The target is an archaeal sulfurtransferase of the TusA family.

Target sequence: MKEHNDELDCSGMNCPLPILKTKMKIDTMDNGDVLRVIATDPGACNDMPAWTSRVGHELVESCEEGDKFVFYIRKGE

Starting antibody Fv, numbered sequentially along each chain: VH: QVQLVQSGAEVKKPGASVKVSCKAFGYTFTEYGLHWVRQAPGQGLEWVGWINPKKGRTNYAQKFQGRVTMTRDTSISTAYMELSRLRSDDTAVYYCARTDPDLFAIAIWGQGTMVTVSS VL: DIQMTQSPSSVSASVGDRVTIACRASESTLGLFNWYQQRPGKAPQLLIYAGSILASGVPSRFSGSGSGTDFTLTINSLQPEDFATYYCQQLFGKPRTFGGGTKLEIK

The predicted pose of the binder on its target:
Amino acid sequence: MKEHNDELDCSGMNCPLPILKTKMKIDTMDNGDVLRVIATDPGACNDMPAWTSRVGHELVESCEEGDKFVFYIRKGE
Amino acid sequence: QVQLVQSGAEVKKPGASVKVSCKAFGYTFTEYGLHWVRQAPGQGLEWVGWINPKKGRTNYAQKFQGRVTMTRDTSISTAYMELSRLRSDDTAVYYCARTDPDLFAIAIWGQGTMVTVSS
Amino acid sequence: DIQMTQSPSSVSASVGDRVTIACRASESTLGLFNWYQQRPGKAPQLLIYAGSILASGVPSRFSGSGSGTDFTLTINSLQPEDFATYYCQQLFGKPRTFGGGTKLEIK
């Protein structure tokens, strides 16, 4: 498990809810903080990189852990 | 109950500034983002910007960059929007509105503040 | 900025009618898309979020659909309280932008 400042569990949610919930959570965080996001919908694997790139966040790492997808996102300015 | 209460109507001349207040009730002010949205008479909704009350961080629509300032006073649970160098097309109702992270949307709206800019 | 095109700008309809309102974004929104209802003299209210999910207390005659750039709001069997203005909103990009609105008037 990589270092992170906060965590968000989106297991069982279908897209776009993991992205939307991630957006709402990141809006409360400080610049440079890292959010660990857990998702089960494979659509998040395409959507999370697309969204973070568009709005200026950094996708530090993404990985699969069993049946789950895990994203480490650093809040941009 | 959750409520946003805004300051009263303002009449201003072109070139002046206006500062609208938005006082929050019934929730922890610092835990939810606040949006400002305006609506010119007979027209649609226009997003002006957003503030994180905990950190004071802001994000403004490009159209308002350089003319709008959003602040807050956490000790009185109040947010402010100041718009400078007013012109007649700034005449609008200005709403403050709170996000709801469980609804992933702007869900709680103030009553609105009419700002009229006329010579 | 993401441009939002909402159509029609107005529609006249009768109680009991079915009405469809369309909204198109200039870029994919990945379903980060909401609908609001605004009754005359009132602040807007959330109707649908995430493209298709009804907000609490919203009657089932309302539905949202679509993906990517094209979204629709459908109202089945219009009721008198449904005569209002409807706005779409995208949340994908910065800034968040609204469609121009659709005024639903009684015929």

All structures and outcomes here are computed rather than measured, with each change judged by how a prediction model rates the interface.

## Mutant 1

What happens when the starting design, our first parent, takes VH Arg57 to Ser and VL Glu27 to Lys?

The mutant is a poorer predicted binder, so the parent stays. It cannot be placed reliably on the target, leaving only the old contacts as evidence. Ser removes a positive charge near target Lys75, but VL Glu27 forms a salt bridge with target Arg54, and turning that attraction into repulsion may outweigh any relief.

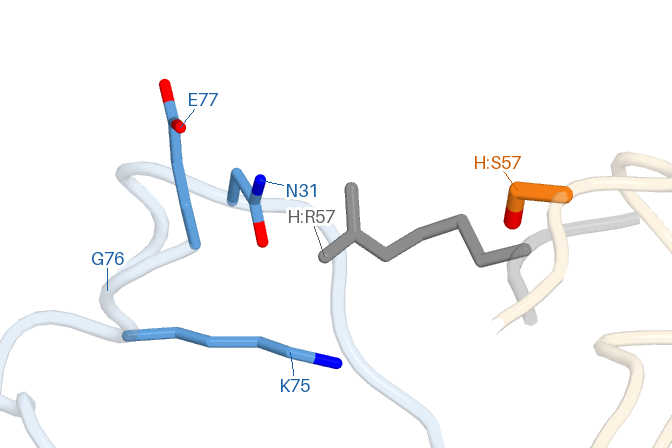
VH Arg57 to Ser is laid onto the parent's pose near target Lys75 and Glu77, with the old side chain gray, the new one orange and target residues blue. These views use one predicted model apiece and draw its polar contacts as dashes; only those that persist from model to model count as bonds in the text.

## Mutant 2

How do VH Trp50 to Tyr, VL Phe92 to Met and VL Lys94 to Asn fare together?

Predicted binding is about the same, and the parent is kept. VH Tyr50 still rests against target Asp27 and adds a hydrogen bond to its backbone. VL Met92 covers target Trp51 and Arg54 as Phe does, while VL Asn94 gives up only glancing contacts. The replacements appear to do much the same work as the originals.

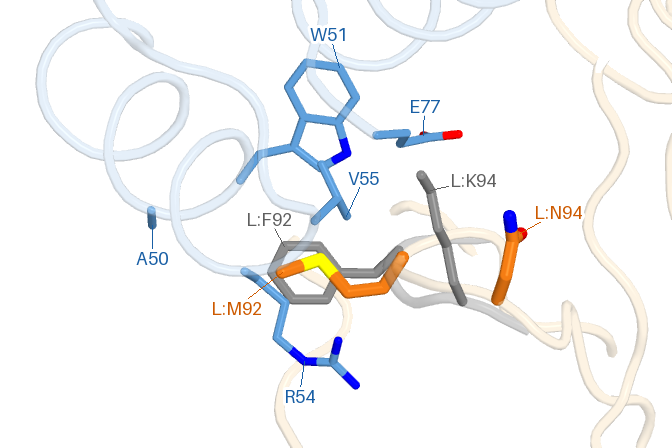
VL Phe92 to Met and Lys94 to Asn are shown with target Trp51, Arg54, Val55 and Glu77.

## Mutant 3

What follows from VH Pro101 to Asp and VH Leu103 to Asn, both in CDR-H3?

This is a far better predicted binder and becomes the parent. VH Asn103 settles against target Met24, whereas Leu has no consistent contact. VH Asp101 loses proline's light touch on Met24, but the intervening VH Asp102 gains a backbone hydrogen bond to target Lys21. The loop probably sits more favorably, though neither substitution can be credited alone.

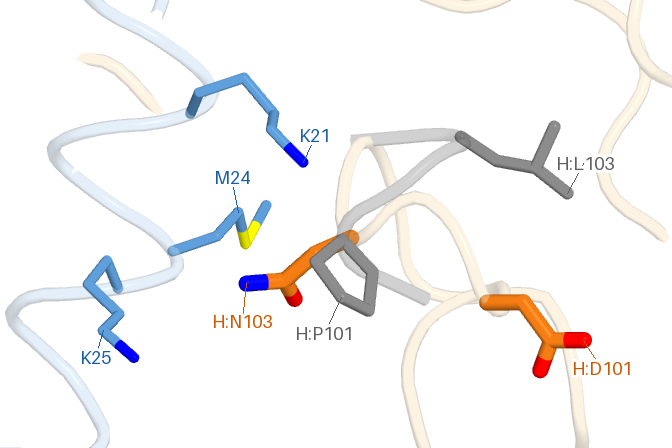
VH Leu103 to Asn and Pro101 to Asp appear near target Lys21, Met24 and Lys25, with the old binder laid onto the new pose.

## Mutant 4

What is the effect of VH Lys55 to Ala, VL Leu91 to Asp and VL Phe92 to Val?

They make a poorer predicted binder and are dropped. In the parent, VL Leu91 lies against target Lys23, and VL Phe92 against target Trp51 and Arg54. Asp and Val only graze the surface, and nearby VL contacts with target Ile19, Asp47 and Val55 disappear. Lost packing seems the likely cause, since VH Lys55 hardly reaches target Asp30 in this parent.

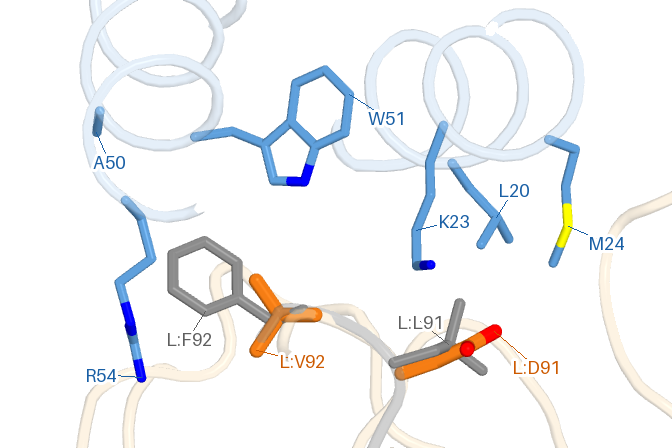
VL Phe92 to Val and Leu91 to Asp are drawn with target Lys23, Trp51 and Arg54.

## Mutant 5

How does the parent respond to VH Thr99 to His, VH Asn103 to Gly and VL Arg96 to Lys?

The result is a poorer predicted binder, which is set aside. VL Lys96 preserves arginine's salt bridge with target Asp27 and its closeness to the like-charged target Lys23. Both VH positions, however, lose their packing against target Met24. New contacts elsewhere with target Met13 and Leu17 apparently do not compensate.

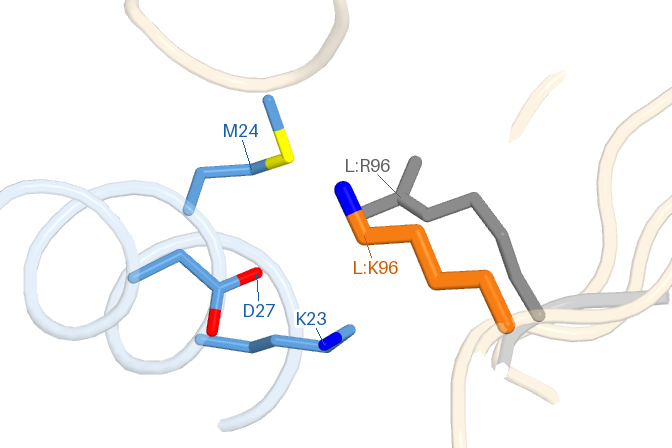
VL Arg96 to Lys is shown beside target Lys23, Met24 and Asp27.

## Mutant 6

What comes of adding charges through VH Tyr32 to Glu, VL Ala50 to Arg and VL Leu91 to Lys?

A far poorer predicted binder results, and the parent stands. No dependable pose emerges. In the parent, VL Ala50 meets target Pro16 and VL Leu91 meets target Lys23, so Arg may crowd the proline while Lys repels the lysine. VH Tyr32 has no stable target contact, leaving its part unclear.

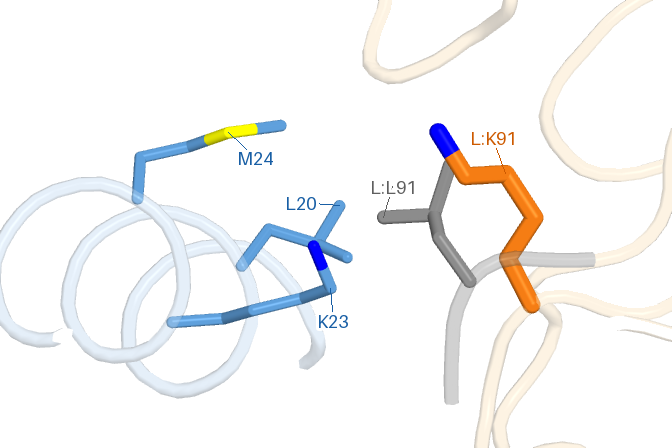
VL Leu91 to Lys is shown with target Leu20, Lys23 and Met24.

## Mutant 7

What if VH Phe104 to Val is paired with VL Leu91 to Phe?

The pair gives a far poorer predicted binder and is discarded. Its placement is uncertain, but the parent offers clues. VH Phe104 spans target Leu17, Leu20 and Lys21, a stretch of helix that Val is probably too short to cover. A rigid ring at VL 91 may also fit badly against target Lys23.

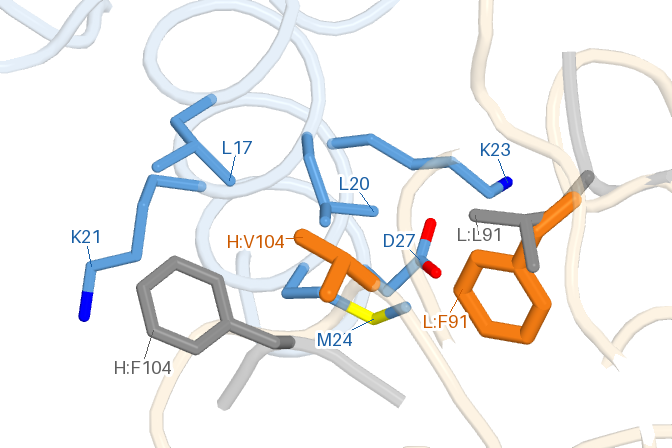
VH Phe104 to Val and VL Leu91 to Phe are laid onto the parent's pose near target Leu17, Leu20, Lys21 and Lys23.

## Mutant 8

How do two enlargements, VH Gly33 to Thr and VL Leu30 to Phe, turn out?

This mutant is a far poorer predicted binder, so neither is kept. There is no trustworthy pose to inspect. In the parent, VH Gly33 makes no lasting target contact, while VL Leu30 rests on target Asp47. An aromatic ring may be too bulky there, although an effect of Thr cannot be excluded.

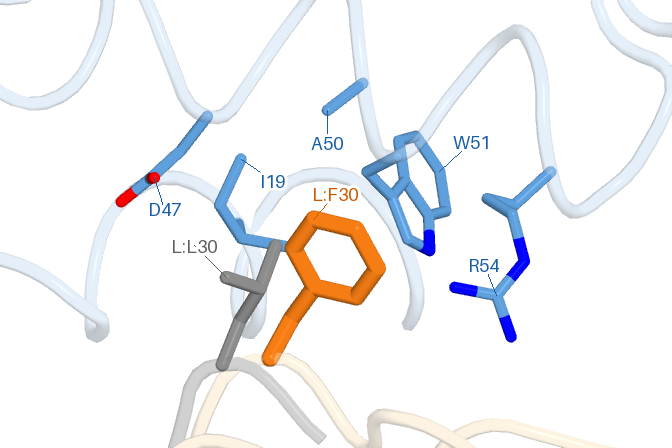
VL Leu30 to Phe appears with target Ile19, Asp47, Ala50 and Trp51.

## Mutant 9

What do VH Asp102 to Ser and VL Leu30 to Tyr do?

They yield a far poorer predicted binder, leaving the parent in place. VH Ser102 retains the backbone hydrogen bond to target Lys21, while VL Tyr30 contacts target Ala50 in place of Asp47. This modest shift does not explain so large a drop. A poorly fitting ring or the loss of negative charge near Lys21 could contribute.

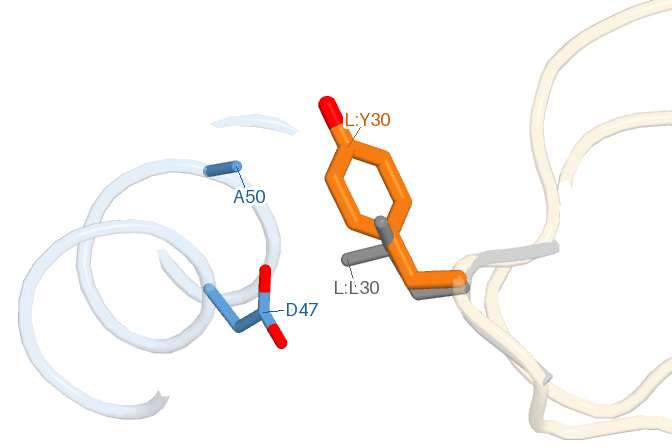
VL Leu30 to Tyr is drawn beside target Asp47 and Ala50.

## Mutant 10

Where do VH Asn52 to Ile, VL Gly31 to Lys and VL Arg96 to Glu lead?

They lead to a better predicted binder, the new parent. VL Arg96 pairs with target Asp27 but sits near target Lys23. Glu reverses the arrangement, packing and forming a salt bridge with Lys23 while lying near the like-charged Asp27.

VH Ile52 trades a hydrogen bond to the target Thr28 backbone for packing on that residue, and VH Arg57 picks up a bond to that backbone. VL Lys31 turns a faint contact with target Pro16 into a full one. Any of the three may contribute.

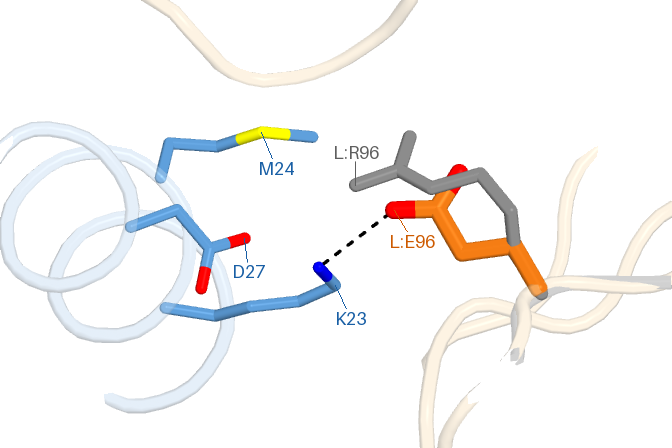
VL Arg96 to Glu is shown with target Lys23, Met24 and Asp27.

## Mutant 11

How does the design fare with VH Phe104 to Tyr and VL Ala50 to Phe?

It is a poorer predicted binder, and the parent remains. VL Phe50 keeps target Pro16 and adds Leu20, but VH Tyr104 leaves target Leu17 and Lys21 for Met24, retaining only Leu20. The VL Ile53 contact with Leu17, the VH Asp102 bond to Lys21 and the VH Lys55 salt bridge with target Asp30 all vanish. The extra bulk may shift the binder on the helix.

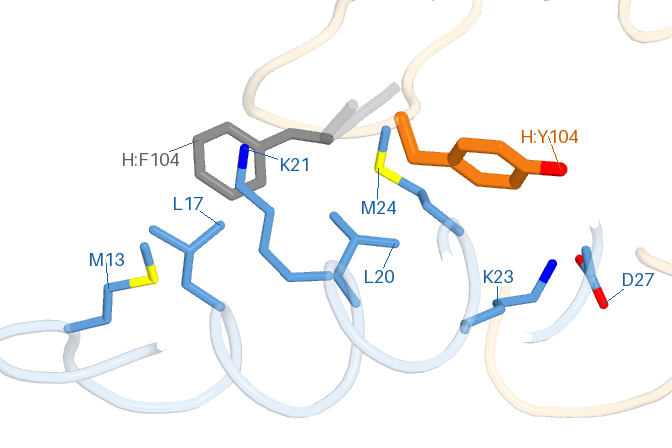
VH Phe104 to Tyr appears among target Leu17, Leu20, Lys21 and Met24.

## Mutant 12

What results from the conservative substitutions VH Asp102 to Glu and VL Leu30 to Ile?

The mutant is a better predicted binder, and both carry forward. VL Ile30 stays on target Asp47, while VH Glu102 loses the backbone bond to target Lys21. Elsewhere, VH Lys55, VH Phe104 and VL Ile2 gain packing on target Asp30, Met24 and Arg54, respectively. VL Phe92 loses a hydrogen bond and VL Glu96 some packing, so the contacts give no clear explanation.

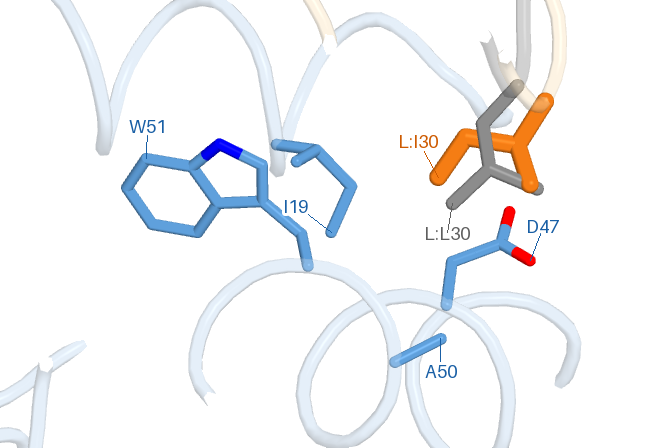
VL Leu30 to Ile is drawn with target Ile19, Asp47, Ala50 and Trp51.

## Mutant 13

What happens with VH Gly33 to Lys, VH Arg57 to Lys and VL Leu91 to Asn?

Together they make a better predicted binder, which becomes the parent. VH Lys33 reaches target Met24 and Asp27, which Gly does not, and forms a salt bridge with the latter. At VH 57, backbone bonds to target Asp27 and Met29 and an unfavorable approach to target Lys75 give way to packing on target Thr28 and a salt bridge with Asp30, taken over from VH Lys55.

VL Asn91 replaces packing on target Lys23 with a backbone hydrogen bond, and VH Glu102 now pairs with target Lys21. Better charge matching plausibly explains the joint gain.

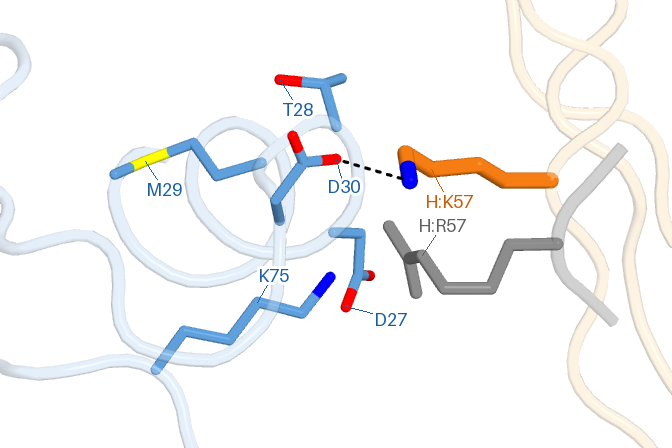
VH Arg57 to Lys is shown with target Asp27, Thr28, Asp30 and Lys75.

## Mutant 14

What is the outcome of VL Ile53 to Thr with VL Phe92 to Arg?

This is a far poorer predicted binder and is not kept. VL Thr53 loses isoleucine's contact with target Leu17. VL Arg92 still touches target Arg54 and bonds to the target Ala50 backbone, but abandons Trp51. Three VH contacts also lapse, including the salt bridge to target Lys21. Giving up two hydrophobic contacts probably accounts for much of the damage.

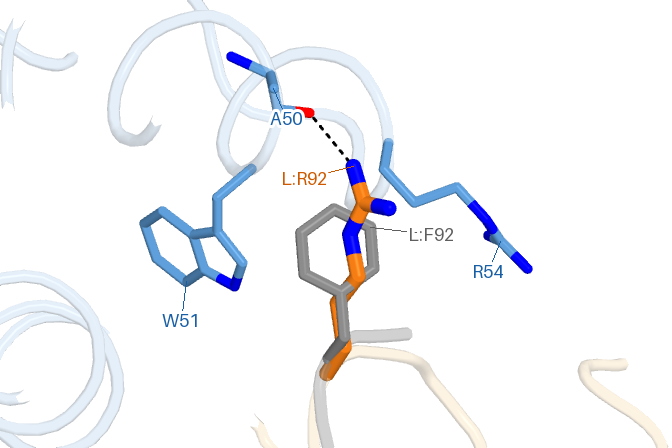
VL Phe92 to Arg appears beside target Ala50, Trp51 and Arg54.

## Mutant 15

How do VL Ile30 to Lys, VL Asn91 to Met and VL Gly93 to Ile compare with the parent?

They produce a far poorer predicted binder, so the parent holds. Locally they look attractive: VL Lys30 swaps packing on target Asp47 for a salt bridge, VL Met91 reaches target Met24, and VL Ile93 covers target Arg54 and Val55. Yet VL 91 loses its bond to target Lys23, VH Lys33 leaves Met24 and nears that like-charged lysine, and VH Trp50 comes off target Asp27. The new contacts may come at the expense of the overall fit.

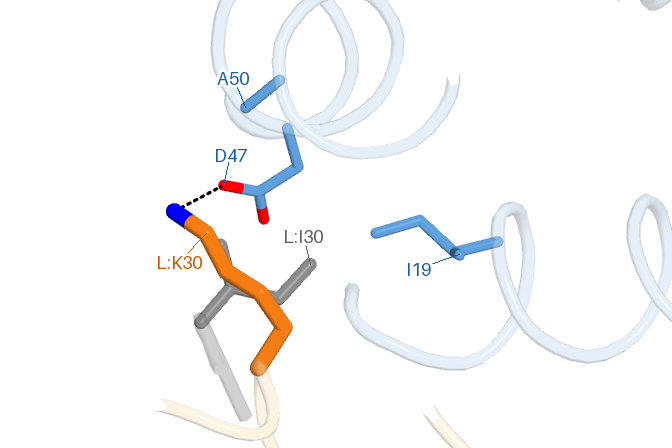
VL Ile30 to Lys is drawn with target Ile19, Asp47 and Ala50.

## Mutant 16

What follows from VL Lys31 to Leu, VL Asn91 to Gln and VL Phe92 to Trp?

The mutant is a poorer predicted binder and is dropped. VL Leu31 and Gln91 preserve the old contacts and add target Cys15 and Leu20, respectively. VL Trp92 holds target Ala50 and Trp51 but loses Arg54. Meanwhile, VH Lys33 and Asn103 come away from target Met24, and VH Glu102 from target Lys21, suggesting that the altered VL loops unsettle VH.

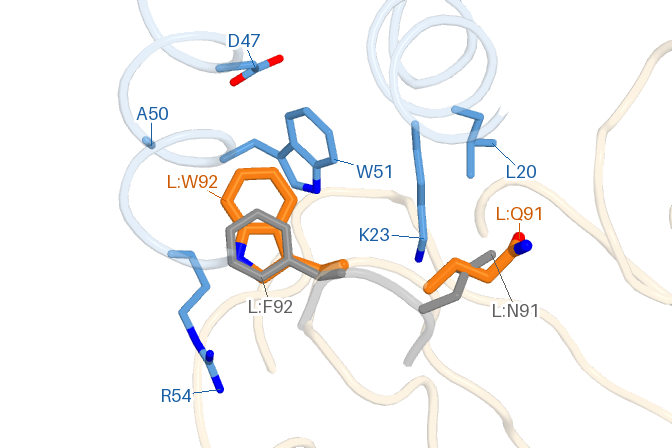
VL Phe92 to Trp and Asn91 to Gln are shown with target Leu20, Lys23, Trp51 and Arg54.

## What the predictions favor

Mutant 13 is the best design overall and a far better predicted binder than the start. It combines the substitutions of mutants 3, 10, 12 and 13.

Final sequence: VH: QVQLVQSGAEVKKPGASVKVSCKAFGYTFTEYKLHWVRQAPGQGLEWVGWIIPKKGKTNYAQKFQGRVTMTRDTSISTAYMELSRLRSDDTAVYYCARTDDENFAIAIWGQGTMVTVSS VL: DIQMTQSPSSVSASVGDRVTIACRASESTIKLFNWYQQRPGKAPQLLIYAGSILASGVPSRFSGSGSGTDFTLTINSLQPEDFATYYCQQNFGKPETFGGGTKLEIK

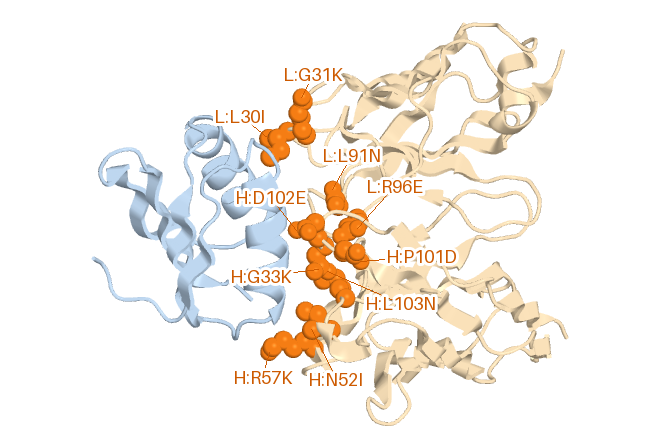
The whole final complex shows the target in pale blue and the binder in pale orange, with side chains that differ from the start as orange spheres.

Because substitutions always come in groups, preferences at single positions are inferences. The predictions favor hydrophobic cover for the target's helices: VH Phe104 on Leu17, Leu20 and Lys21, VL Leu32 on Ile19 and Leu20, VL Ile53 on Leu17, and VL Phe92 on Trp51 and Arg54, where Met also seems tolerated. VL 30 suits Ile or Leu, and VL 50 a small residue beside target Pro16.

Around this core, they favor complementary charges: Lys at VH 33 and 57 for target Asp27 and Asp30, and Glu at VH 102, VL 96 and VL 27 for target Lys21, Lys23 and Arg54. Compact, neutral Asn suits VH 103 against target Met24 and VL 91 against target Lys23.

They disfavor designs with aromatics or Lys at VL 30, bulk at VL 50, charged or longer side chains at VL 91, Val, Arg or Trp at VL 92, and Val or Tyr at VH 104. They also argue against adding VL contacts that cost VH its hold on the target helix from Leu17 to Thr28.